The target is Peptidase M15A C-terminal domain-containing protein.

Target sequence, possibly a single domain: MKKYKNFKSSEFDSPDLPGSGENMKDEFMELLQEARNIAGVPFRITSGFRTQAYHDDLSRRGYKTSKSRSAHQDGYAADIHCSDTKTRWIMINAFLLAGFNRIGIGTNFIHIDNAPNKTENRIWTY

Starting nanobody, numbered sequentially along the chain: QVQLVESGGGLVQVGGSLRLSCVVSGSVSKLNNMGWYRQAPGKRREMVADILMGIYPVYAGSVKGRFTISRDNAKKTSYLQMNNVKPEDTGVYYCRLPSRGLYWGQGTQVTVSS

This is the structural model for those sequences.
Amino acid sequence: MKKYKNFKSSEFDSPDLPGSGENMKDEFMELLQEARNIAGVPFRITSGFRTQAYHDDLSRRGYKTSKSRSAHQDGYAADIHCSDTKTRWIMINAFLLAGFNRIGIGTNFIHIDNAPNKTENRIWTY
Amino acid sequence: QVQLVESGGGLVQVGGSLRLSCVVSGSVSKLNNMGWYRQAPGKRREMVADILMGIYPVYAGSVKGRFTISRDNAKKTSYLQMNNVKPEDTGVYYCRLPSRGLYWGQGTQVTVSS
């Protein structure tokens, strides 16, 4: 992972594997940094890289997770904290303008990814 | 390798028109979000126009109604039609393509003179 102005690799660590945030793809991180520049507000990463073990554990605890391989497991995804309507609009606008075409909207977060093997132009809710 | 090359910049009189082109070369499968940005001296680079998801044109408020973005997928080319130009439109115009990473062109200068 290259160095980015507003992001450290440790912010993207799988909770079970310190240092794993270095596995984030620069193809994703370049767009994320562009989105950060457009948005002009801080991004708090609530999930970045995920090991298989951590992804499976989320499913066991009842969180909605992909049944197939997650974009988080390949370093192409992040979940950003977001719980208010103004910030949500700012972030979605920035993500779209940065070139993200896969966006998941949760109550307290927004998921973005640019996984190369997943259907594009999708916005969904959790 | 992906390269973006802008052309069509130059000197234009206030109220005049100019058409910018950006040609993509190299291995790229899609042109989603191929857009235009500009930078005036001493200012931040700002969005001018984009085509979100390859379908939805969006414009900065300062150019809406005067500029039109379009594309020709067969030629892998984006166009920015600039009409009724104003002195504040002066700057370096860049095309941008987010794909597998973020690609920028080298820029083309537009200078609006009275």

All structures and effects on binding described here are computed, not measured.

## Design 1: S99G

The binder's Ser99, in CDR3, only grazes target Leu31 and Asn114. With S99G, the binder is predicted to hold the target less firmly. No reliable pose emerges. Since serine touches so little, the cost may come from glycine loosening the loop.

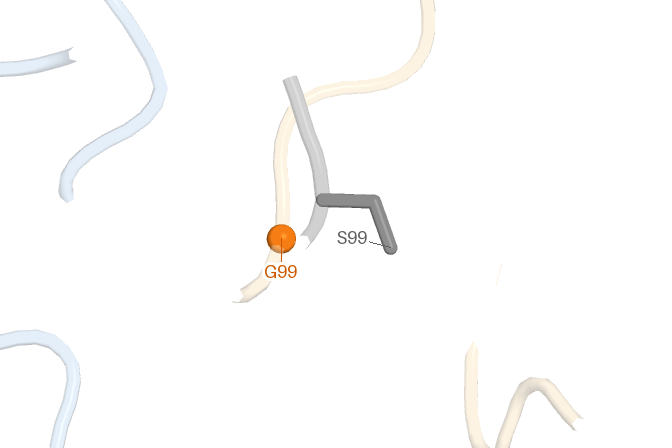
Close-up of S99G, with old side chains gray, new ones orange and target residues blue, though none is near enough to draw here. These views use one predicted model apiece and draw its polar contacts as dashes; the text follows the consensus of the predictions, so the two can differ.

## Design 2: R100N

Arg100, next along the binder's CDR3, rests against target Pro116. The R100N mutant looks like a step backward in predicted binding. Its placement is uncertain, but asparagine may be too short to cover the proline ring.

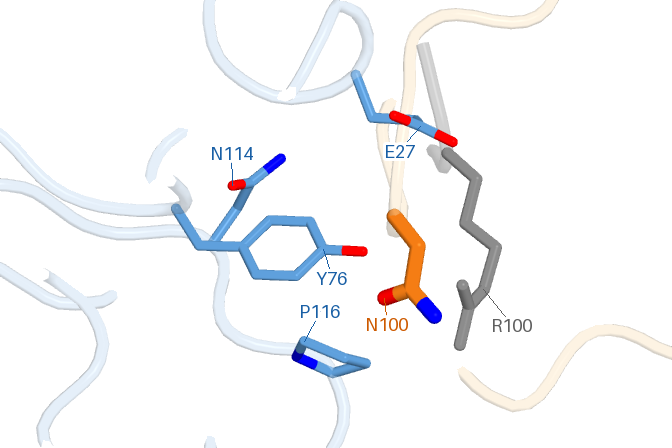
R100N with target Glu27, Tyr76, Asn114 and Pro116.

## Design 3: N33D/S99K

In CDR1, binder Asn33 hydrogen-bonds to the backbone of target Leu96 and packs against target Gly99; binder Ser99 makes only glancing contact. Should N33D/S99K be made, recognition of the target is expected to deteriorate sharply. The pose is unresolved. Aspartate lacks asparagine's hydrogen-bond donor, though the added lysine could also be responsible.

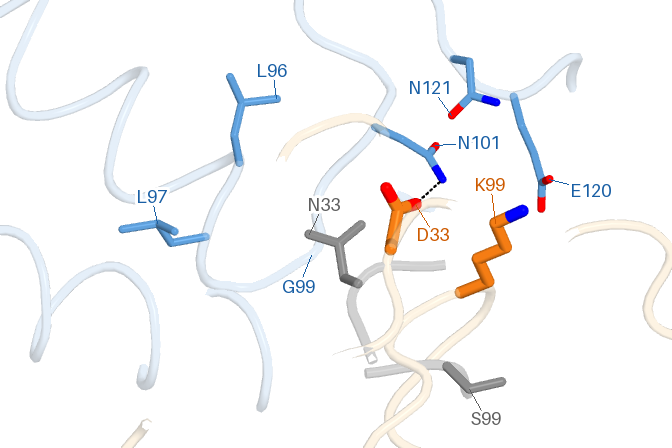
N33D/S99K with target Leu96, Leu97, Gly99 and Glu120.

## Design 4: L52F

The binder's Leu52, in CDR2, sits against Leu96 and Leu97 on a target helix. With L52F, the modelled binder holds the target far less firmly. It finds no dependable pose. Both side chains are hydrophobic, so shape may be what matters on this patch.

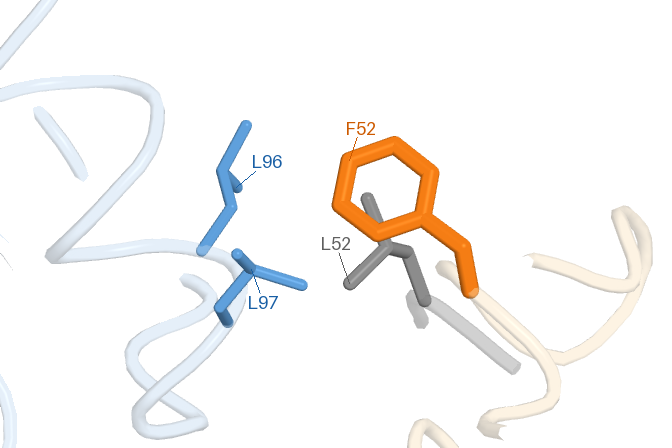
L52F with target Leu96 and Leu97.

## Design 5: R100L/L102F

Binder Arg100 covers target Pro116, while binder Leu102 packs against target Leu31 and Glu34 and hydrogen-bonds through its backbone to Glu30. The R100L/L102F mutant looks like a large predicted setback. With no trustworthy pose, the lost arginine and the added ring are both suspects.

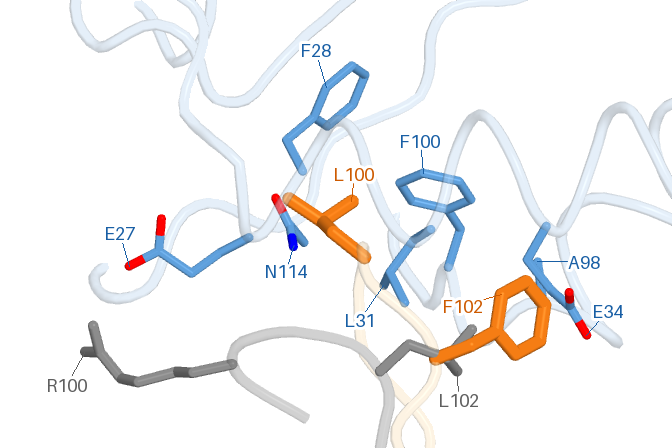
R100L/L102F laid onto the earlier pose, with target Glu27, Leu31, Glu34 and Asn114.

## Design 6: L31Y/N32Q

In the binder's CDR1, Leu31 has no stable contact, and Asn32 brushes target Asn101, Glu120 and Asn121. Should L31Y/N32Q be made, predicted recognition improves greatly. This becomes the best design so far.

Gln32 hydrogen-bonds to those same target residues, plausibly thanks to its longer reach, while Tyr31 just touches Asn121. The pose also shifts: binder Ser29 bonds to target Asn121 and binder Tyr37 to Glu34, while binder Lys30 loses its salt bridge to Glu120. Neither mutation can be credited alone.

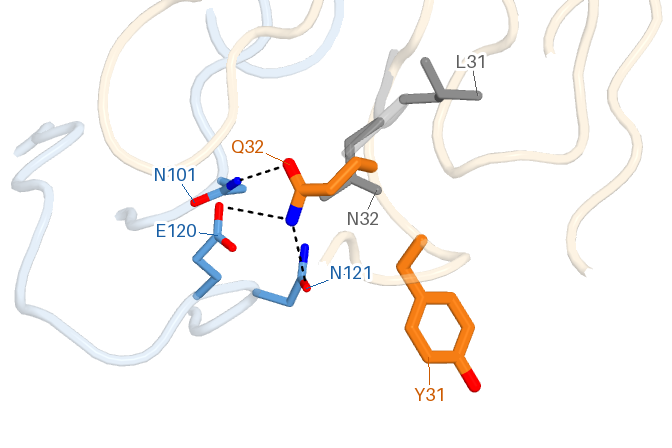
L31Y/N32Q with target Asn101, Glu120 and Asn121.

## Design 7: L102H

Binder Leu102 now lies against target Glu27, Glu30 and Leu31. With L102H, the predicted hold on the target is much weaker. No clear pose results. A polar ring may fit this helical surface less well than leucine's branched hydrocarbon.

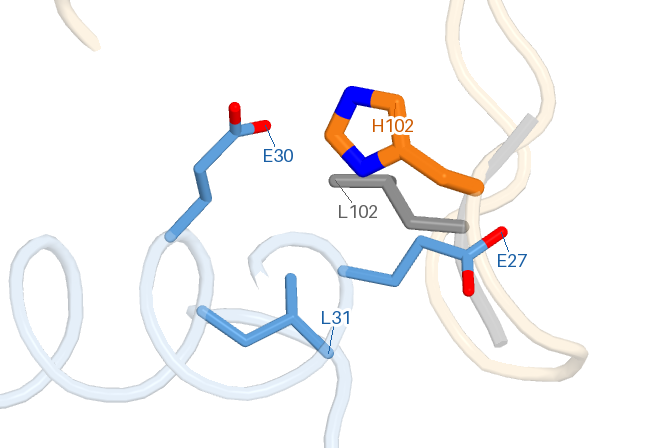
L102H with target Glu27, Glu30 and Leu31.

## Design 8: K30R/S99G

Binder Lys30 has no lasting contact, while binder Ser99 now hydrogen-bonds to target Glu120. The K30R/S99G mutant looks like a step backward in computed binding.

Arg30 finds no partner either. The new glycine makes a backbone bond with the target's Gly99, but the binder loses the bond from Gln32 to Asn101, Arg100's bond to Glu120 and Leu102's packing on Leu31. These losses probably outweigh the gain.

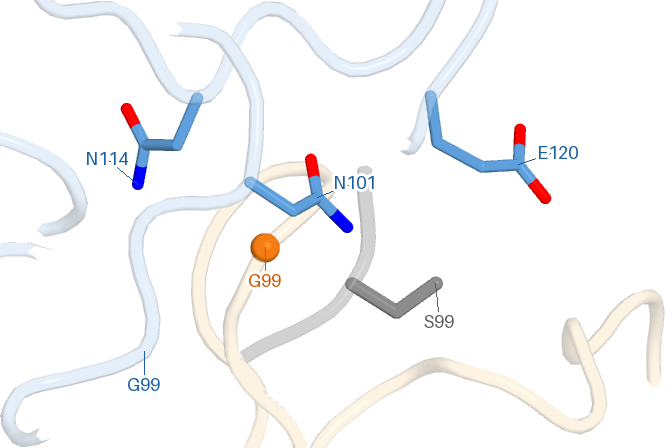
S99G with target Gly99, Asn101, Asn114 and Glu120.

## Design 9: S29G/P98Y

Binder Ser29 hydrogen-bonds to target Asn121, and binder Pro98 packs against target Leu31 and Gly99. Should S29G/P98Y be made, recognition is predicted to suffer badly. The binder cannot be placed with confidence. Losing the serine hydroxyl could hurt, as could crowding a tyrosine into proline's space.

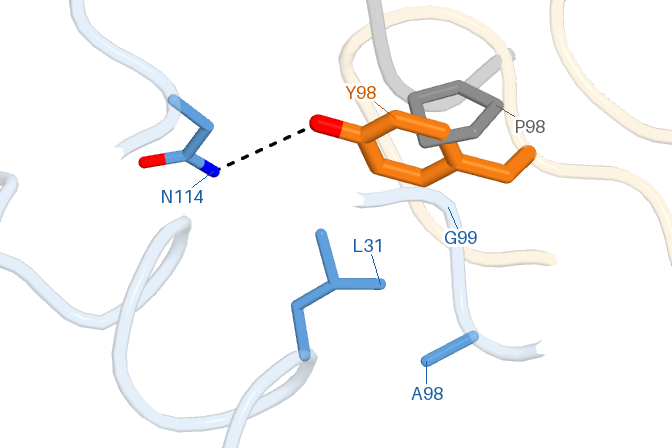
P98Y with target Leu31, Ala98, Gly99 and Asn114.

## Design 10: Y31F/S99V

Binder Tyr31 lightly touches target Asn121, and binder Ser99 bonds to Glu120. With Y31F/S99V, the binder is expected to hold the target far less firmly. Its pose is in doubt. Each mutation removes a hydroxyl near a polar target loop, and either might be costly.

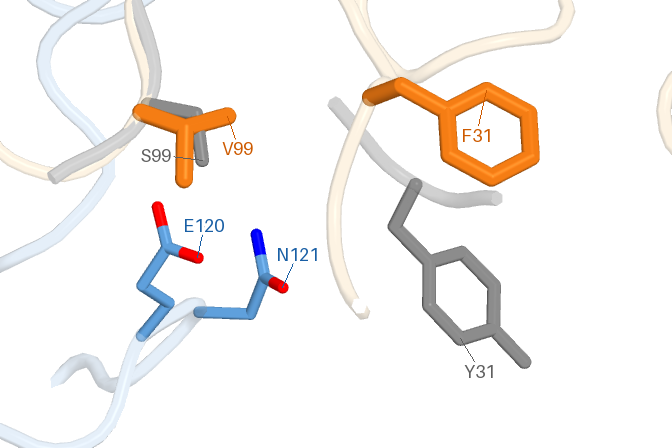
Y31F/S99V laid onto the earlier pose, with target Glu120 and Asn121.

## Design 11: N33K

Binder Asn33 still bonds to the backbone of target Leu96. The N33K mutant looks like a major loss in predicted binding. No settled pose appears. Lysine can donate hydrogen bonds, but its length and charge probably suit this close backbone contact less well than a short, neutral amide.

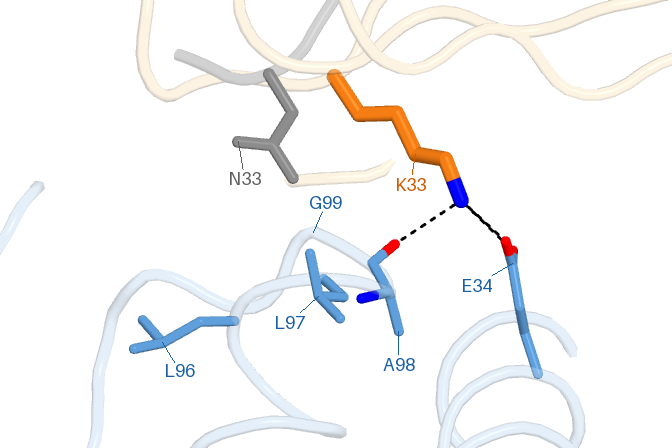
N33K with target Glu34, Leu96, Leu97 and Gly99.

## Design 12: P98A/S99G

Binder Pro98 rests on target Leu31 and Gly99, and binder Ser99 bonds to Glu120. Should P98A/S99G be made, recognition is predicted to improve. This is now the best design so far.

The alanine only skims target Ala98 and Gly99, and the glycine backbone bonds to target Asn114. As the pose shifts, binder Tyr31 packs against Glu120 and Asn121, and binder Ser29 switches from Asn121 to Glu120; the bonds from binder Gln32 to Asn101 and Tyr37 to Glu34 disappear. S99G fares worse in both designs that keep Pro98, so removing proline's constraint may let the loop use glycine's flexibility.

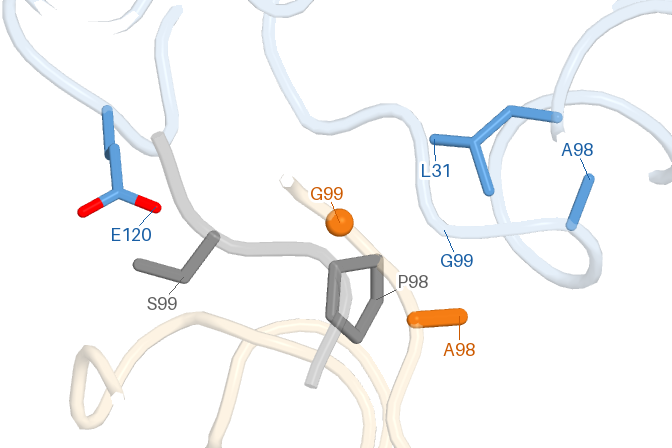
P98A/S99G with target Leu31, Ala98, Gly99 and Glu120.

## Design 13: M53G

In CDR2, binder Met53 packs against target Leu96 and Asn101, and its backbone bonds to Asn121. With M53G, the modelled binder holds the target more firmly, making this the best design so far.

The backbone bond survives. Binder Leu52 gains packing on Leu96, and binder Arg100 gains bonds to the backbone of target Asn114 and Ala115. Removing methionine's bulk may let the neighboring loops settle in.

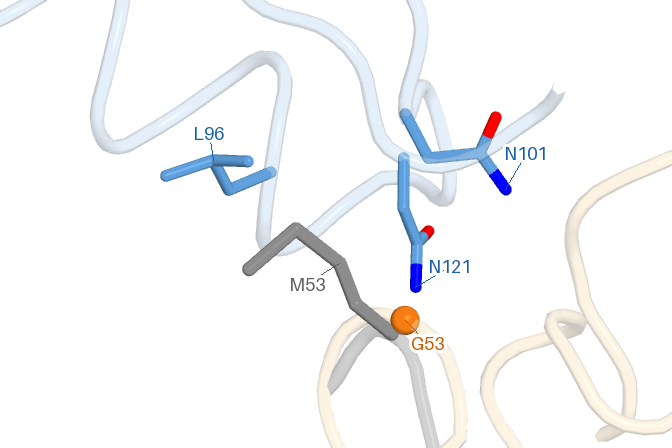
M53G with target Leu96, Asn101 and Asn121.

## Design 14: S29D/L52R

Binder Ser29 bonds to target Glu120, and binder Leu52 covers Leu96 and Leu97. The S29D/L52R mutant looks like a long step backward in predicted affinity.

Arg52 forms a salt bridge with target Glu34 but keeps only the Leu97 packing. Asp29 bonds to Asn121 yet sits beside the like-charged Glu120. The pose shifts, and binder Tyr31 loses its contacts with Asn101 and Glu120. Repulsion and lost packing may together outweigh the salt bridge.

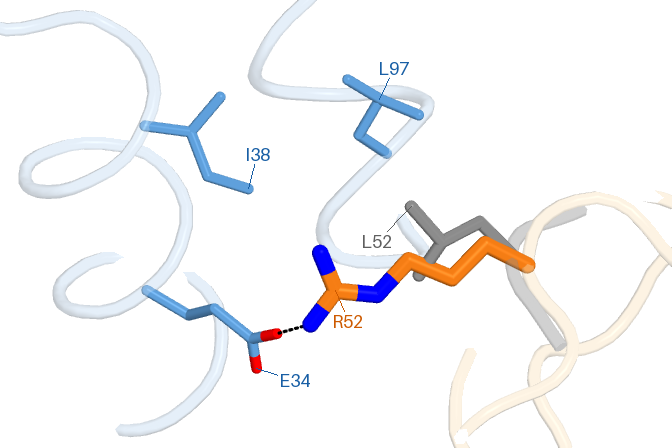
L52R with target Glu34, Ile38 and Leu97, the old binder laid onto the new pose.

## Design 15: N33D/R100K

Binder Asn33 contacts target Leu96 and Gly99, while binder Arg100 bonds to the backbone of Asn114 and Ala115 and rests on Pro116. Should N33D/R100K be made, computed recognition falls steeply. The pose cannot be trusted. Lysine keeps the charge but lacks arginine's flat, donor-rich tip, and aspartate cannot donate, so either could explain the drop.

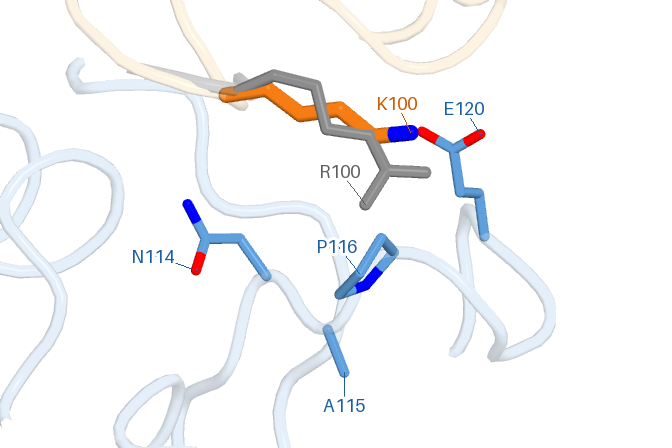
R100K laid onto the earlier pose, with target Asn114, Ala115, Pro116 and Glu120.

## Design 16: A98P/G99R

The binder's Ala98 skims the target's Ala98 and Gly99, and the binder's Gly99 bonds through its backbone to Asn114. With A98P/G99R, the predicted hold is far weaker.

Proline packs more closely and Arg99 forms a salt bridge with target Glu120, but the glycine's Asn114 bond is gone, as is binder Arg100's bond to Ala115. The contacts alone do not explain so large a loss; a stiffer loop might.

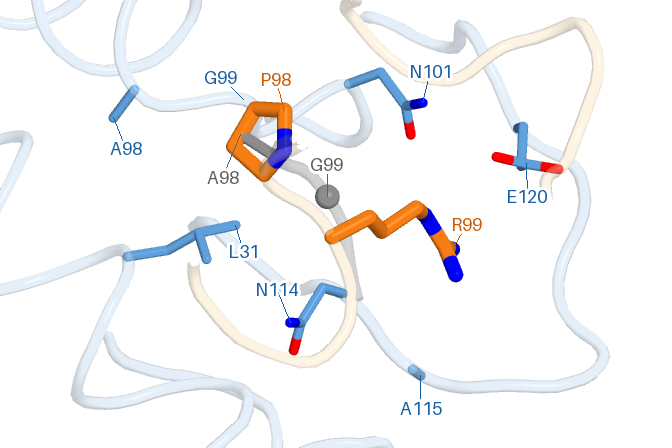
A98P/G99R with target Leu31, Gly99, Asn114, Ala115 and Glu120.

## Design 17: L52F/L102Y

Binder Leu52 packs on target Leu96 and Leu97, while binder Leu102 packs on Glu34 and bonds through its backbone to Glu30. The L52F/L102Y mutant looks like a severe setback in modelled binding.

Phe52 touches the same leucines, and Tyr102 hydrogen-bonds to Glu34. However, binder Arg96 loses its salt bridge to Glu34, and binder Gly101 its backbone bond to Glu27. Tyrosine may disrupt this network, though L52F is also costly on its own in design 4.

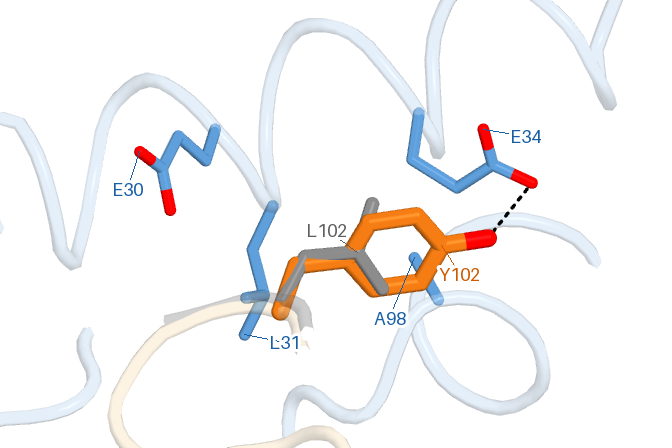
L102Y with target Glu30, Leu31, Glu34 and Ala98.

## What this target wants

The best design overall is design 13, carrying L31Y/N32Q/M53G/P98A/S99G. It has a confidently modelled interface and is predicted to bind far better than the starting nanobody.

Final sequence: QVQLVESGGGLVQVGGSLRLSCVVSGSVSKYQNMGWYRQAPGKRREMVADILGGIYPVYAGSVKGRFTISRDNAKKTSYLQMNNVKPEDTGVYYCRLAGRGLYWGQGTQVTVSS

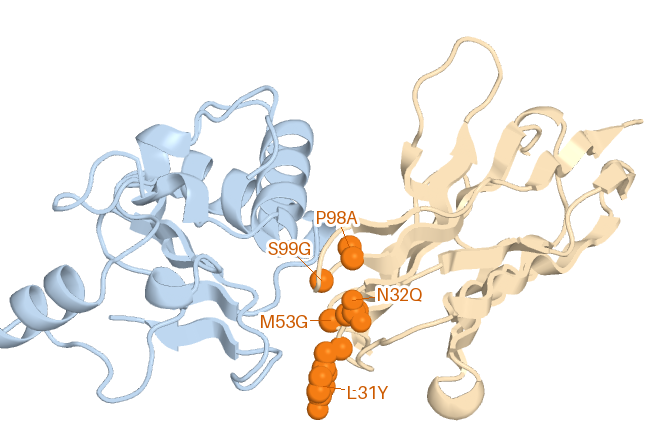
The final complex, with the target pale blue, the binder pale orange and side chains that differ from the start as orange spheres.

Against the target's helices, the predictions favor leucine at binder position 52, covering Leu96 and Leu97, and at 102, beside Glu30 and Glu34. They favor a short, neutral donor at 33 for the Leu96 backbone. Binder Arg96, never mutated, pairs with Glu34 and bonds to the Leu97 backbone.

Against the target's loops, they favor arginine at binder position 100, spanning Asn114 to Pro116, and serine at 29 for Glu120. Tyr31 and Gln32 are favored as a pair, with the tyrosine lying on Glu120 and Asn121. Small residues do best at binder positions 53, 98 and 99, with glycine at 99 helping only alongside Ala98.

The predictions argue against rings at binder positions 52 and 102, charge at 33 and bulk at 98 or 99, and probably against an acid near target Glu120, although several of these appear only in paired mutations. A new salt bridge is no guarantee: both designs that add one also lose backbone hydrogen bonds and are predicted to bind much worse.